User: The target is a CUB domain of human cubilin: CGGVFNFSSGIITSPAYSYADYPNDMHCLYTITVSDDKVIELKFSDFDVVPSTSCSHDYLAIYDGANTSDPLLGKFCGSKRPPNVKSSNNSMLLVFKTDSFQTAKGWKMSFRQT

The starting antibody Fv, numbered sequentially along each chain: VH: QVQLQESGPGLVKPSETLSLTCTVSGFSIENYEWHWVRQAPGKGLEWLGVIEDEGVSMYNTPFTSRLTISVDTSKNQFSLKLSSVTAADTAVYYCARLEKGALAHWGQGTLVTVSS VL: EIVLTQSPDFQSVTPKEKVTITCRASQSILKSLHWYQQKPDQSPKLLIKHATTLESGIPSRFSGSGSGTDFTLTINSLEAEDAATYYCQQHYNQPYTFGQGTKLEIK

Folding the sequences together gives this model.
């Protein structure tokens, strides 16, 4: 799962989105890179990830850069759509992690350079 | 019942812009992904691009500089423009709607010939 | 880019035979693999979605199997109307790609 997205725009979904719940025990990394002089804006059209205290089990984490050592822009779970997320530079990392219990519909998002 | 119909000029001159419209009937264009696929004579299917319900479009790599896909919700239509065409762009062009991860609904296709 | 390779490119078949068409992905696409049928001068028609799920209105002689990189479309008792070109397509990651096609003709 996961992917490398070297495009000016795109559509990314959780595994099995639209036809089944996301699988257990996933660790998916999505790297987005746009033009050097641009930043990335994410917009969610759907989001349903099993809620937990501090999103400690299933979650989508978004980093401002290509590494988990870069600043965390947000960590999301539950059924409320996240707000739009914007990077400070031309790269972004998304980490989708699921545990061995309970699943949900998943998520769909689009990105564009701005 | 969803119906898709491609329309536009069947003949386009080299270096000009190919422009097609897909008219959607029996269903609202909102909240879906709308794709363009083409097929050169005697060849296989080639995915061109998509526009999604929030207005984000994305294009197959060879077309990123030449292709524009847009939507007009008031007319229940989406469109394709391909600039700087050559004979290699001669093809049947299909519009299609994504449903649950697969292209379940297709237009009838329209042949566009690029010739002087 | 994810490349889909179909086999065979062409097959001449006898009615009532079992026909198997394969599609191999250059990387894992989980079950995000779909099969289409295209008859001459017609639009593609969705047969199988998500590798194994038969689309509504498609005859039960069609079936799909596989996950990851190796996928199979099976026609369990070929009928004359099944003469067509068959394409696999992945919708796992952009750009969304098709296989090169497999043409079935009736002997």
């Amino acid at each position: 799962c996961g992917g490398v997205f070297n495009f000016s725009s795109g559509i990314i979904t959780s595994p099995a989105y639209s036809y089944a719940d996301y699988p257990n025990d996933m660790h998916c990394l999505y790297t987005i890179t746009v033009s050097d002089d641009k930043v990335i804006e994410l917009k969610f059209s759907d989001f349903d990830v099993v809620p937990s205290t501090s999103c400690s089990h299933d979650y989508l984490a978004i980093y401002d850069g290509a590494n988990t050592s870069d600043p965390l822009l947000g960590k999301f779970c539950g059924s409320k759509r996240p707000p739009n997320v914007k990077s400070s530079n031309n790269s972004m990392l998304l980490v989708f992690k699921t545990d061995s219990f309970q699943t949900a519909k998943g998520w769909k998002m689009s990105f564009r350079q701005t | 019942q969803v119906q898709l119909q491609e329309s536009g000029p069947g003949l386009v001159k080299p270096s000009e812009t190919l422009s097609l419209t897909c008219t959607v009937s029996g269903f609202s264009i909102e909240n879906y992904e709308w794709h363009w696929v083409r097929q050169a004579p005697g060849k296989g299917l080639e995915w061109l691009g998509v526009i999604e319900d929030e207005g984000v479009s994305m294009y197959n790599t060879p077309f990123t500089s030449r292709l524009t896909i847009s939507v007009d919700t008031s007319k229940n239509q989406f469109s394709l423009k391909l600039s700087s065409v050559t004979a290699a762009d001669t093809a049947v062009y299909y519009c299609a709607r994504l449903e649950k991860g697969a292209l379940a609904h297709w237009g009838q296709g329209t042949l566009v010939t690029v010739s002087s | 880019e994810i490349v889909l390779t179909q086999s065979p490119d062409f097959q001449s078949v006898t009615p009532k035979e079992k026909v198997t068409i394969t599609c191999r992905a250059s990387q894992s696409i989980l079950k995000s693999l779909h099969w289409y049928q295209q008859k001459p001068d017609q639009s593609p028609k969705l047969l199988i979605k998500h590798a194994t799920t038969l689309e509504s209105g498609i005859p039960s002689r069609f079936s799909g199997s596989g996950s990851g990189t190796d996928f199979t479309l099976t026609i369990n008792s070929l009928e004359a109307e099944d003469a067509a070109t068959y394409y696999c397509q992945q919708h796992y990651n952009q750009p969304y790609t098709f296989g090169q096609g497999t043409k079935l003709e009736i002997k």

Expert: All structures and effects here are computational predictions of the binding interface, not measurements.

User: What does VH E30D + VL S32D + VL Y96L do to affinity?

Expert: It raises predicted affinity slightly, and this variant becomes the incumbent. VL D32 rests against target Y19, which serine only grazes. VL L96 gives up a faint contact with target I11, and VH position 30 makes no lasting contact either way. No single mutation can be credited.

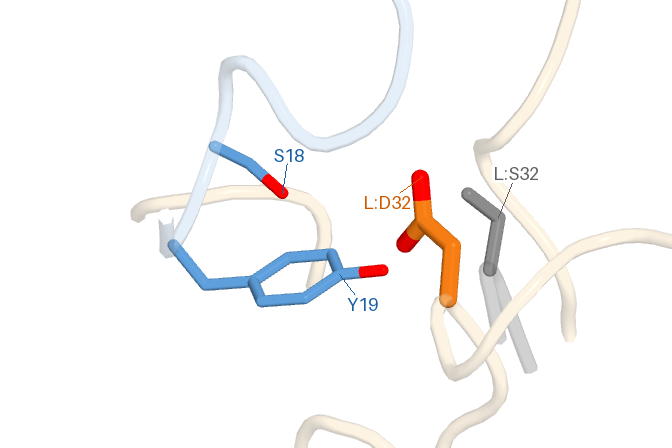
VL S32D near target S18 and Y19, with the old side chain gray, the new one orange and target residues blue. In every panel, a dashed line is a polar contact in that particular model; the text goes by what most predictions agree on, which may be fewer bonds.

User: Characterise the effect of VH E54Y + VH G101T.

Expert: Unfavourable: predicted binding suffers. VH Y54 lies against target K43 and forms a backbone hydrogen bond with target R112, but sacrifices the K43 salt bridge. VH T101 reaches target Y19 while VL K31 loses hold of it. Either loss could matter.

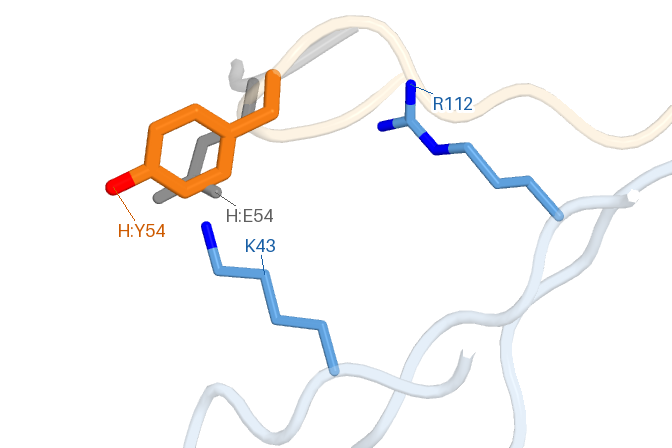
VH E54Y beside target K43 and R112.

User: Is binding impaired by VL Y92F?

Expert: No, predicted binding is preserved, and the incumbent stays. The ring still meets target C1 and adds target P15, so the hydroxyl seems dispensable.

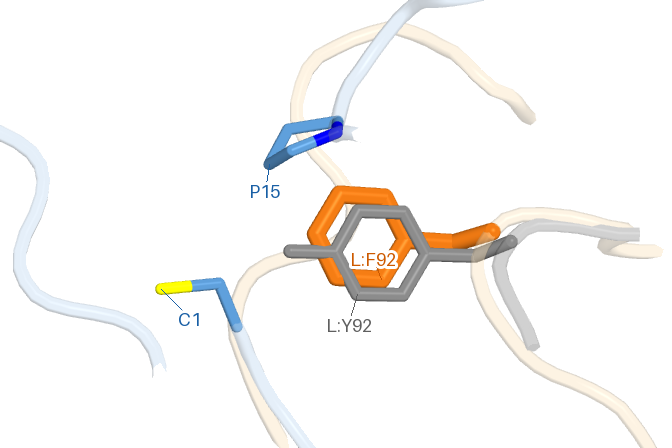
VL Y92F beside target C1 and P15.

User: Should I prioritize VL L30V + VL D32V + VL N93A?

Expert: No, predicted binding falls sharply. In the incumbent, VL L30 skims the target loop around P15, VL D32 meets target Y19, and VL N93 hydrogen-bonds to the backbone of target G2. The variant cannot be placed reliably, so its contacts offer no explanation.

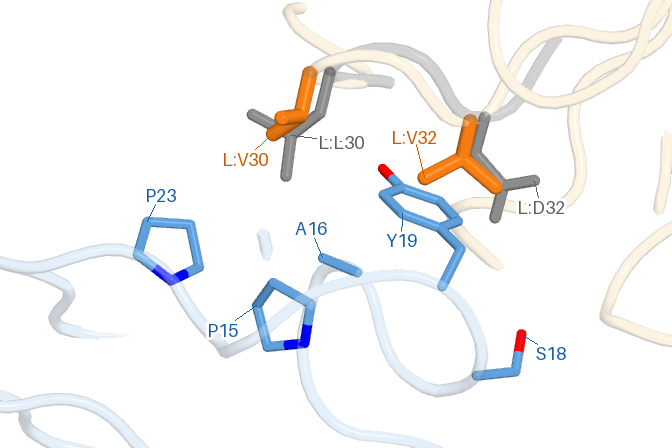
VL L30V + VL D32V with target P15, A16, S18, Y19 and P23.

User: Before I order VH E33D + VH K100E + VL Q94P, does it hurt binding?

Expert: No, it is predicted to be essentially neutral and is not kept. VH D33 retains the salt bridge to target K108 but leaves target I11, while VL P94 settles against target F5. VH E100 holds target S18 despite the charge reversal, plausibly because the hydrogen bond involves backbone.

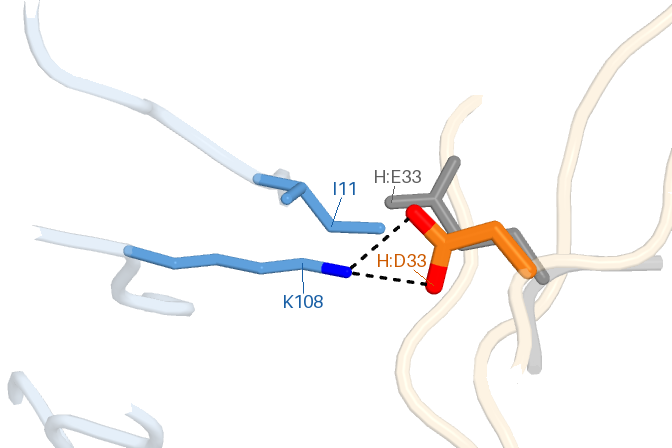
VH E33D with target I11 and K108.

User: Where does VH S57T + VH K100E stand relative to the incumbent?

Expert: Level in predicted binding, so the incumbent remains. VH T57 keeps the backbone hydrogen bond to target S9 and adds another bond there, and VH E100 again holds target S18. VL Y92 loses contact with target C1.

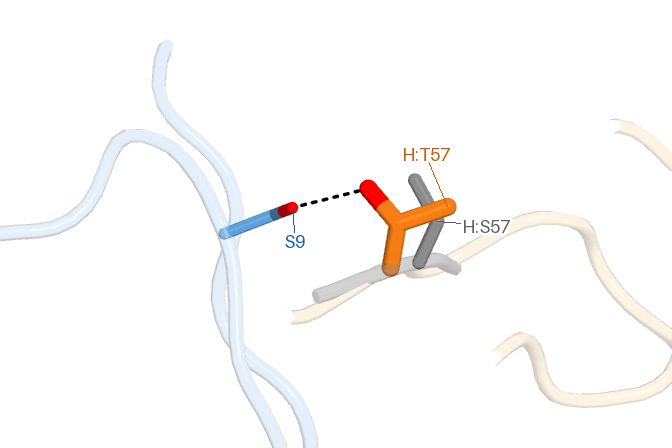
VH S57T beside target S9.

User: What does VH E52T + VL D32F do to affinity?

Expert: It greatly reduces predicted affinity. In the incumbent, VH E52 lies against target I11 and VL D32 against target Y19, but the variant has no dependable binding mode. Phenylalanine may crowd the Y19 site, though the two mutations cannot be separated.

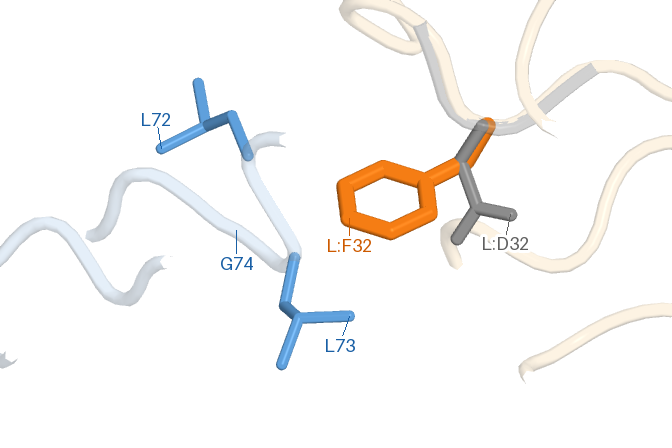
VL D32F with target L72, L73 and G74, the old binder overlaid on the new pose.

User: Characterise the effect of VH K100N + VL N93W.

Expert: Unfavourable: modelled binding suffers. VH N100 preserves the contacts with target S18. VL W93 trades a hydrogen bond to the target G2 backbone for packing against target C1 and G2, while VL K31 and VL D32 both lose target Y19. The bulky indole may shift VL away from that tyrosine.

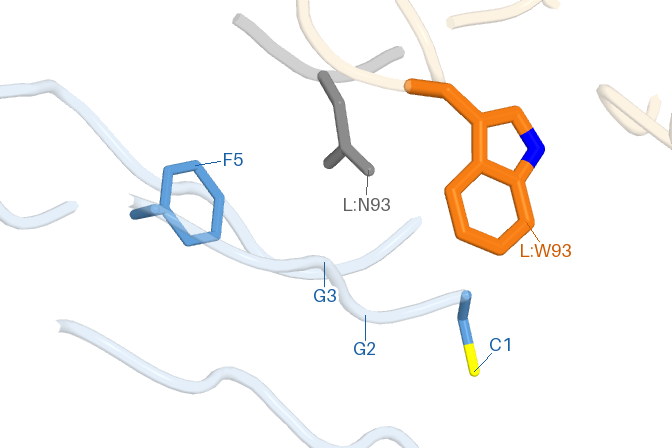
VL N93W with target C1, G2, G3 and F5.

User: Is binding impaired by VH E52N + VH L98E?

Expert: Not at all; predicted binding is enhanced, and both mutations join the incumbent. VH N52 meets target I11 as glutamate does, and VH position 98 has no stable contact before or after. Elsewhere, VH M58 gains target F5, VH T64 gains target F7, and VL Y92 hydrogen-bonds to the target C1 backbone, so the benefit may be indirect.

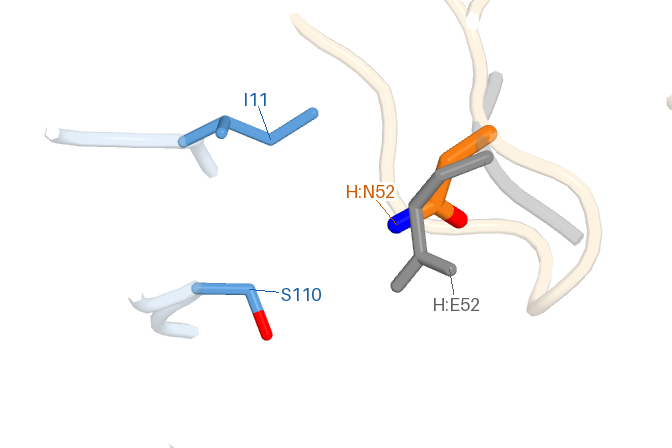
VH E52N with target I11 and S110.

User: Should I prioritize VH K100D + VL L30M + VL Y92E?

Expert: No particular reason; predicted binding is about unchanged, so the incumbent stands. VL M30 fits against target P15, A16 and P23, which leucine only brushes. VL E92 leaves target C1 to bond with the target A16 backbone, and VH D100 touches target S18 without the former hydrogen bond. Gains and losses may cancel.

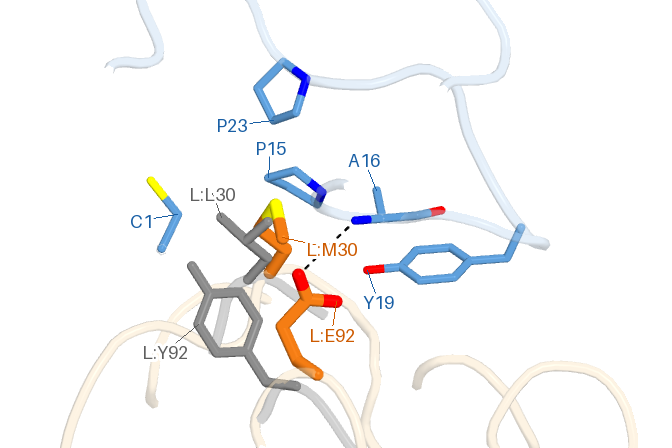
VL L30M + VL Y92E with target C1, P15, A16, Y19 and P23.

User: Before I order VH E33D alone, does it hurt binding?

Expert: No, it is essentially neutral in the prediction, and glutamate stays. The shorter acid loses target I11 but still pairs with target K108, suggesting that charge matters more than reach.

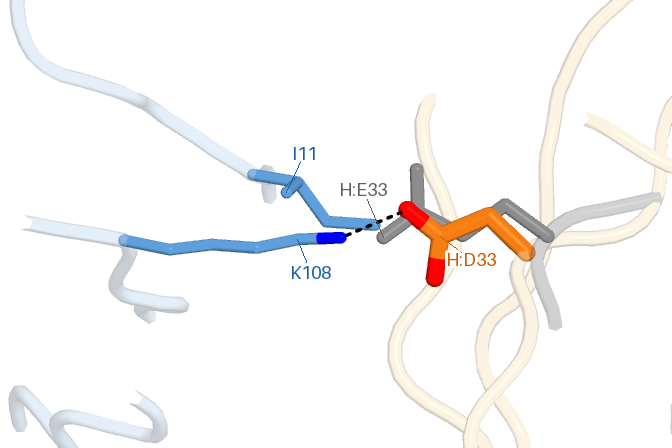
VH E33D beside target I11 and K108.

User: Where does VH E33Q + VL D32R + VL Q94L stand against the incumbent?

Expert: Far behind in predicted binding, with no trustworthy placement on the target. VH Q33 lacks the charge that pairs with target K108, VL R32 replaces a small acid beside target Y19 with a long cation, and VL L94 replaces a glutamine that grazes target I11. The first two are plausible causes, but neither is isolated.

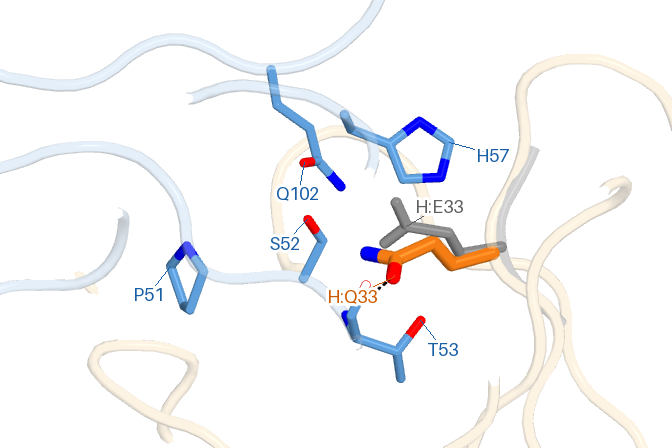
VH E33Q with target P51, S52, T53, H57 and Q102, the old binder overlaid on the new pose.

User: What does VH V56Y do to affinity?

Expert: It leaves predicted affinity about the same and is not adopted. Valine contacts target G10 and S110, whereas tyrosine stretches along target S110, F111 and R112. This strand apparently has room for a ring without rewarding it.

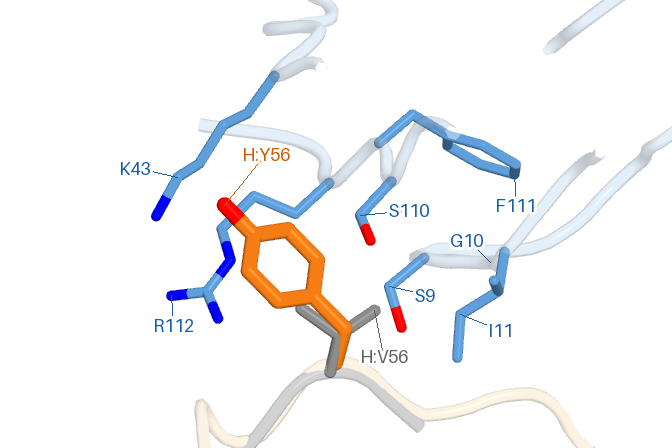
VH V56Y with nearby target residues, including G10, S110, F111 and R112.

User: Characterise the effect of VL H50G.

Expert: Strongly unfavourable: predicted binding suffers badly. Glycine removes the imidazole that rests against target Y19, and VH also loses contacts with target F5 and F7. As this is a lone mutation, it suggests that the ring helps seat the whole Fv.

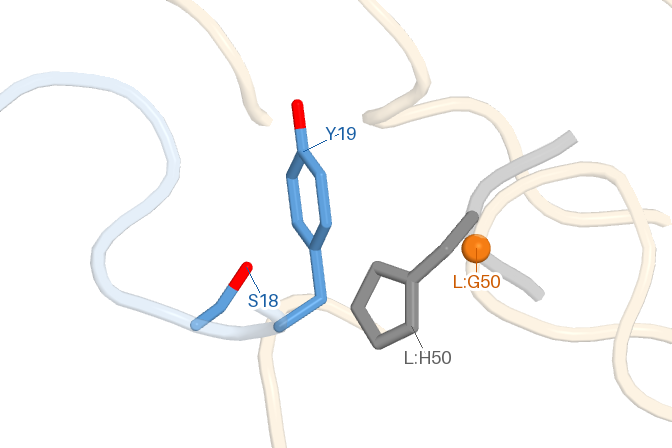
VL H50G beside target S18 and Y19.

User: Is binding impaired by VH S57H?

Expert: No, predicted binding is enhanced, and the mutation is carried forward. Histidine keeps the backbone hydrogen bond to target S9 and adds a hydrogen bond to target S8. Its longer polar side chain may reach where serine and threonine cannot.

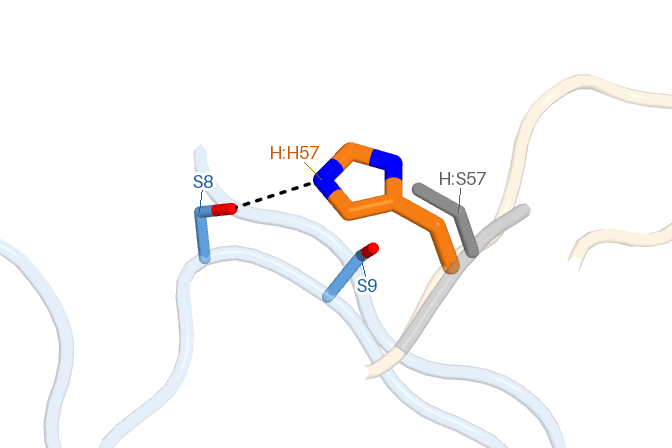
VH S57H beside target S8 and S9.

User: Should I prioritize VL P95L?

Expert: Yes, predicted binding rises, making this the incumbent. Proline has no lasting target contact, whereas leucine nestles against target F7, probably covering hydrophobic surface. Nearby, VL Q94 gains a hydrogen bond to target T13, and VL N93 loses its bond to target G2.

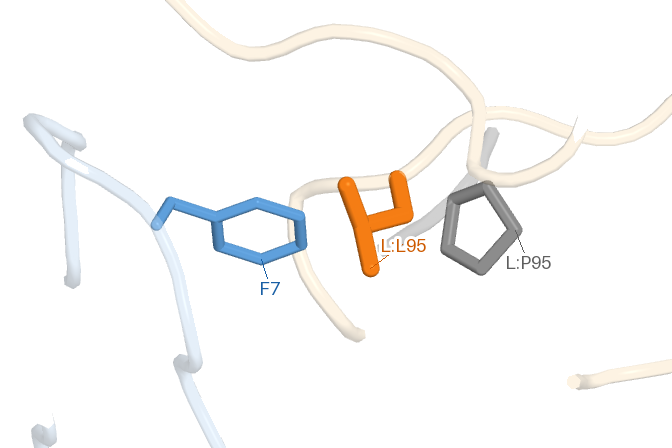
VL P95L beside target F7.

User: Which design is best overall?

Expert: The one carrying VH E30D + VH E52N + VH S57H + VH L98E + VL S32D + VL P95L + VL Y96L. Its predicted binding is far better than the starting design's, and its interface is modelled with confidence.

Its sequence is: VH: QVQLQESGPGLVKPSETLSLTCTVSGFSIDNYEWHWVRQAPGKGLEWLGVINDEGVHMYNTPFTSRLTISVDTSKNQFSLKLSSVTAADTAVYYCAREEKGALAHWGQGTLVTVSS VL: EIVLTQSPDFQSVTPKEKVTITCRASQSILKDLHWYQQKPDQSPKLLIKHATTLESGIPSRFSGSGSGTDFTLTINSLEAEDAATYYCQQHYNQLLTFGQGTKLEIK

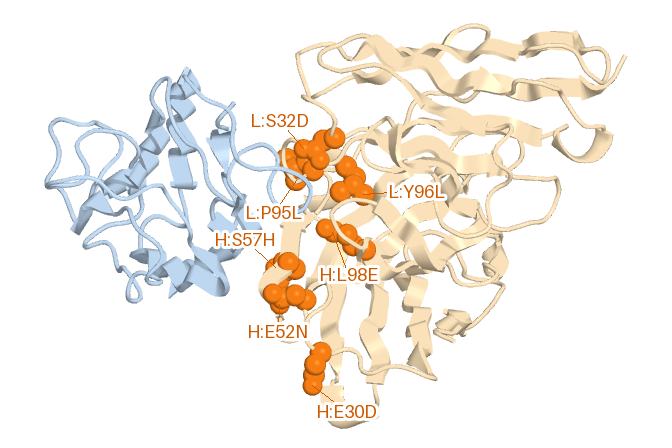
The final complex, with the target pale blue, the binder pale orange and side chains that differ from the start as orange spheres.

User: What does this target want from a binder?

Expert: The predictions favor surrounding target Y19 with VL K31, a small residue such as aspartate at VL 32, and especially the ring of VL H50. They also favor acids at VH 33 and VH 54, facing target K108 and K43, with either acid serving at VH 33.

Along the target stretch from F7 to I11, they favor leucine at VL 95 and histidine at VH 57, although the histidine's bond to target S8 does not persist in the final model. VH V56 and VH M58 supply nonpolar packing there. VH N52 and VH E98 are supported only as a pair, while VH 56, VH 100 and VL 92 accept substitutions without clear gain.

The clearest thing to avoid is stripping the side chain from VL H50. Hydrophobic or large residues at VL 32, tryptophan at VL 93 and loss of either salt bridge also accompany weaker predicted binding, though each appears only alongside other mutations.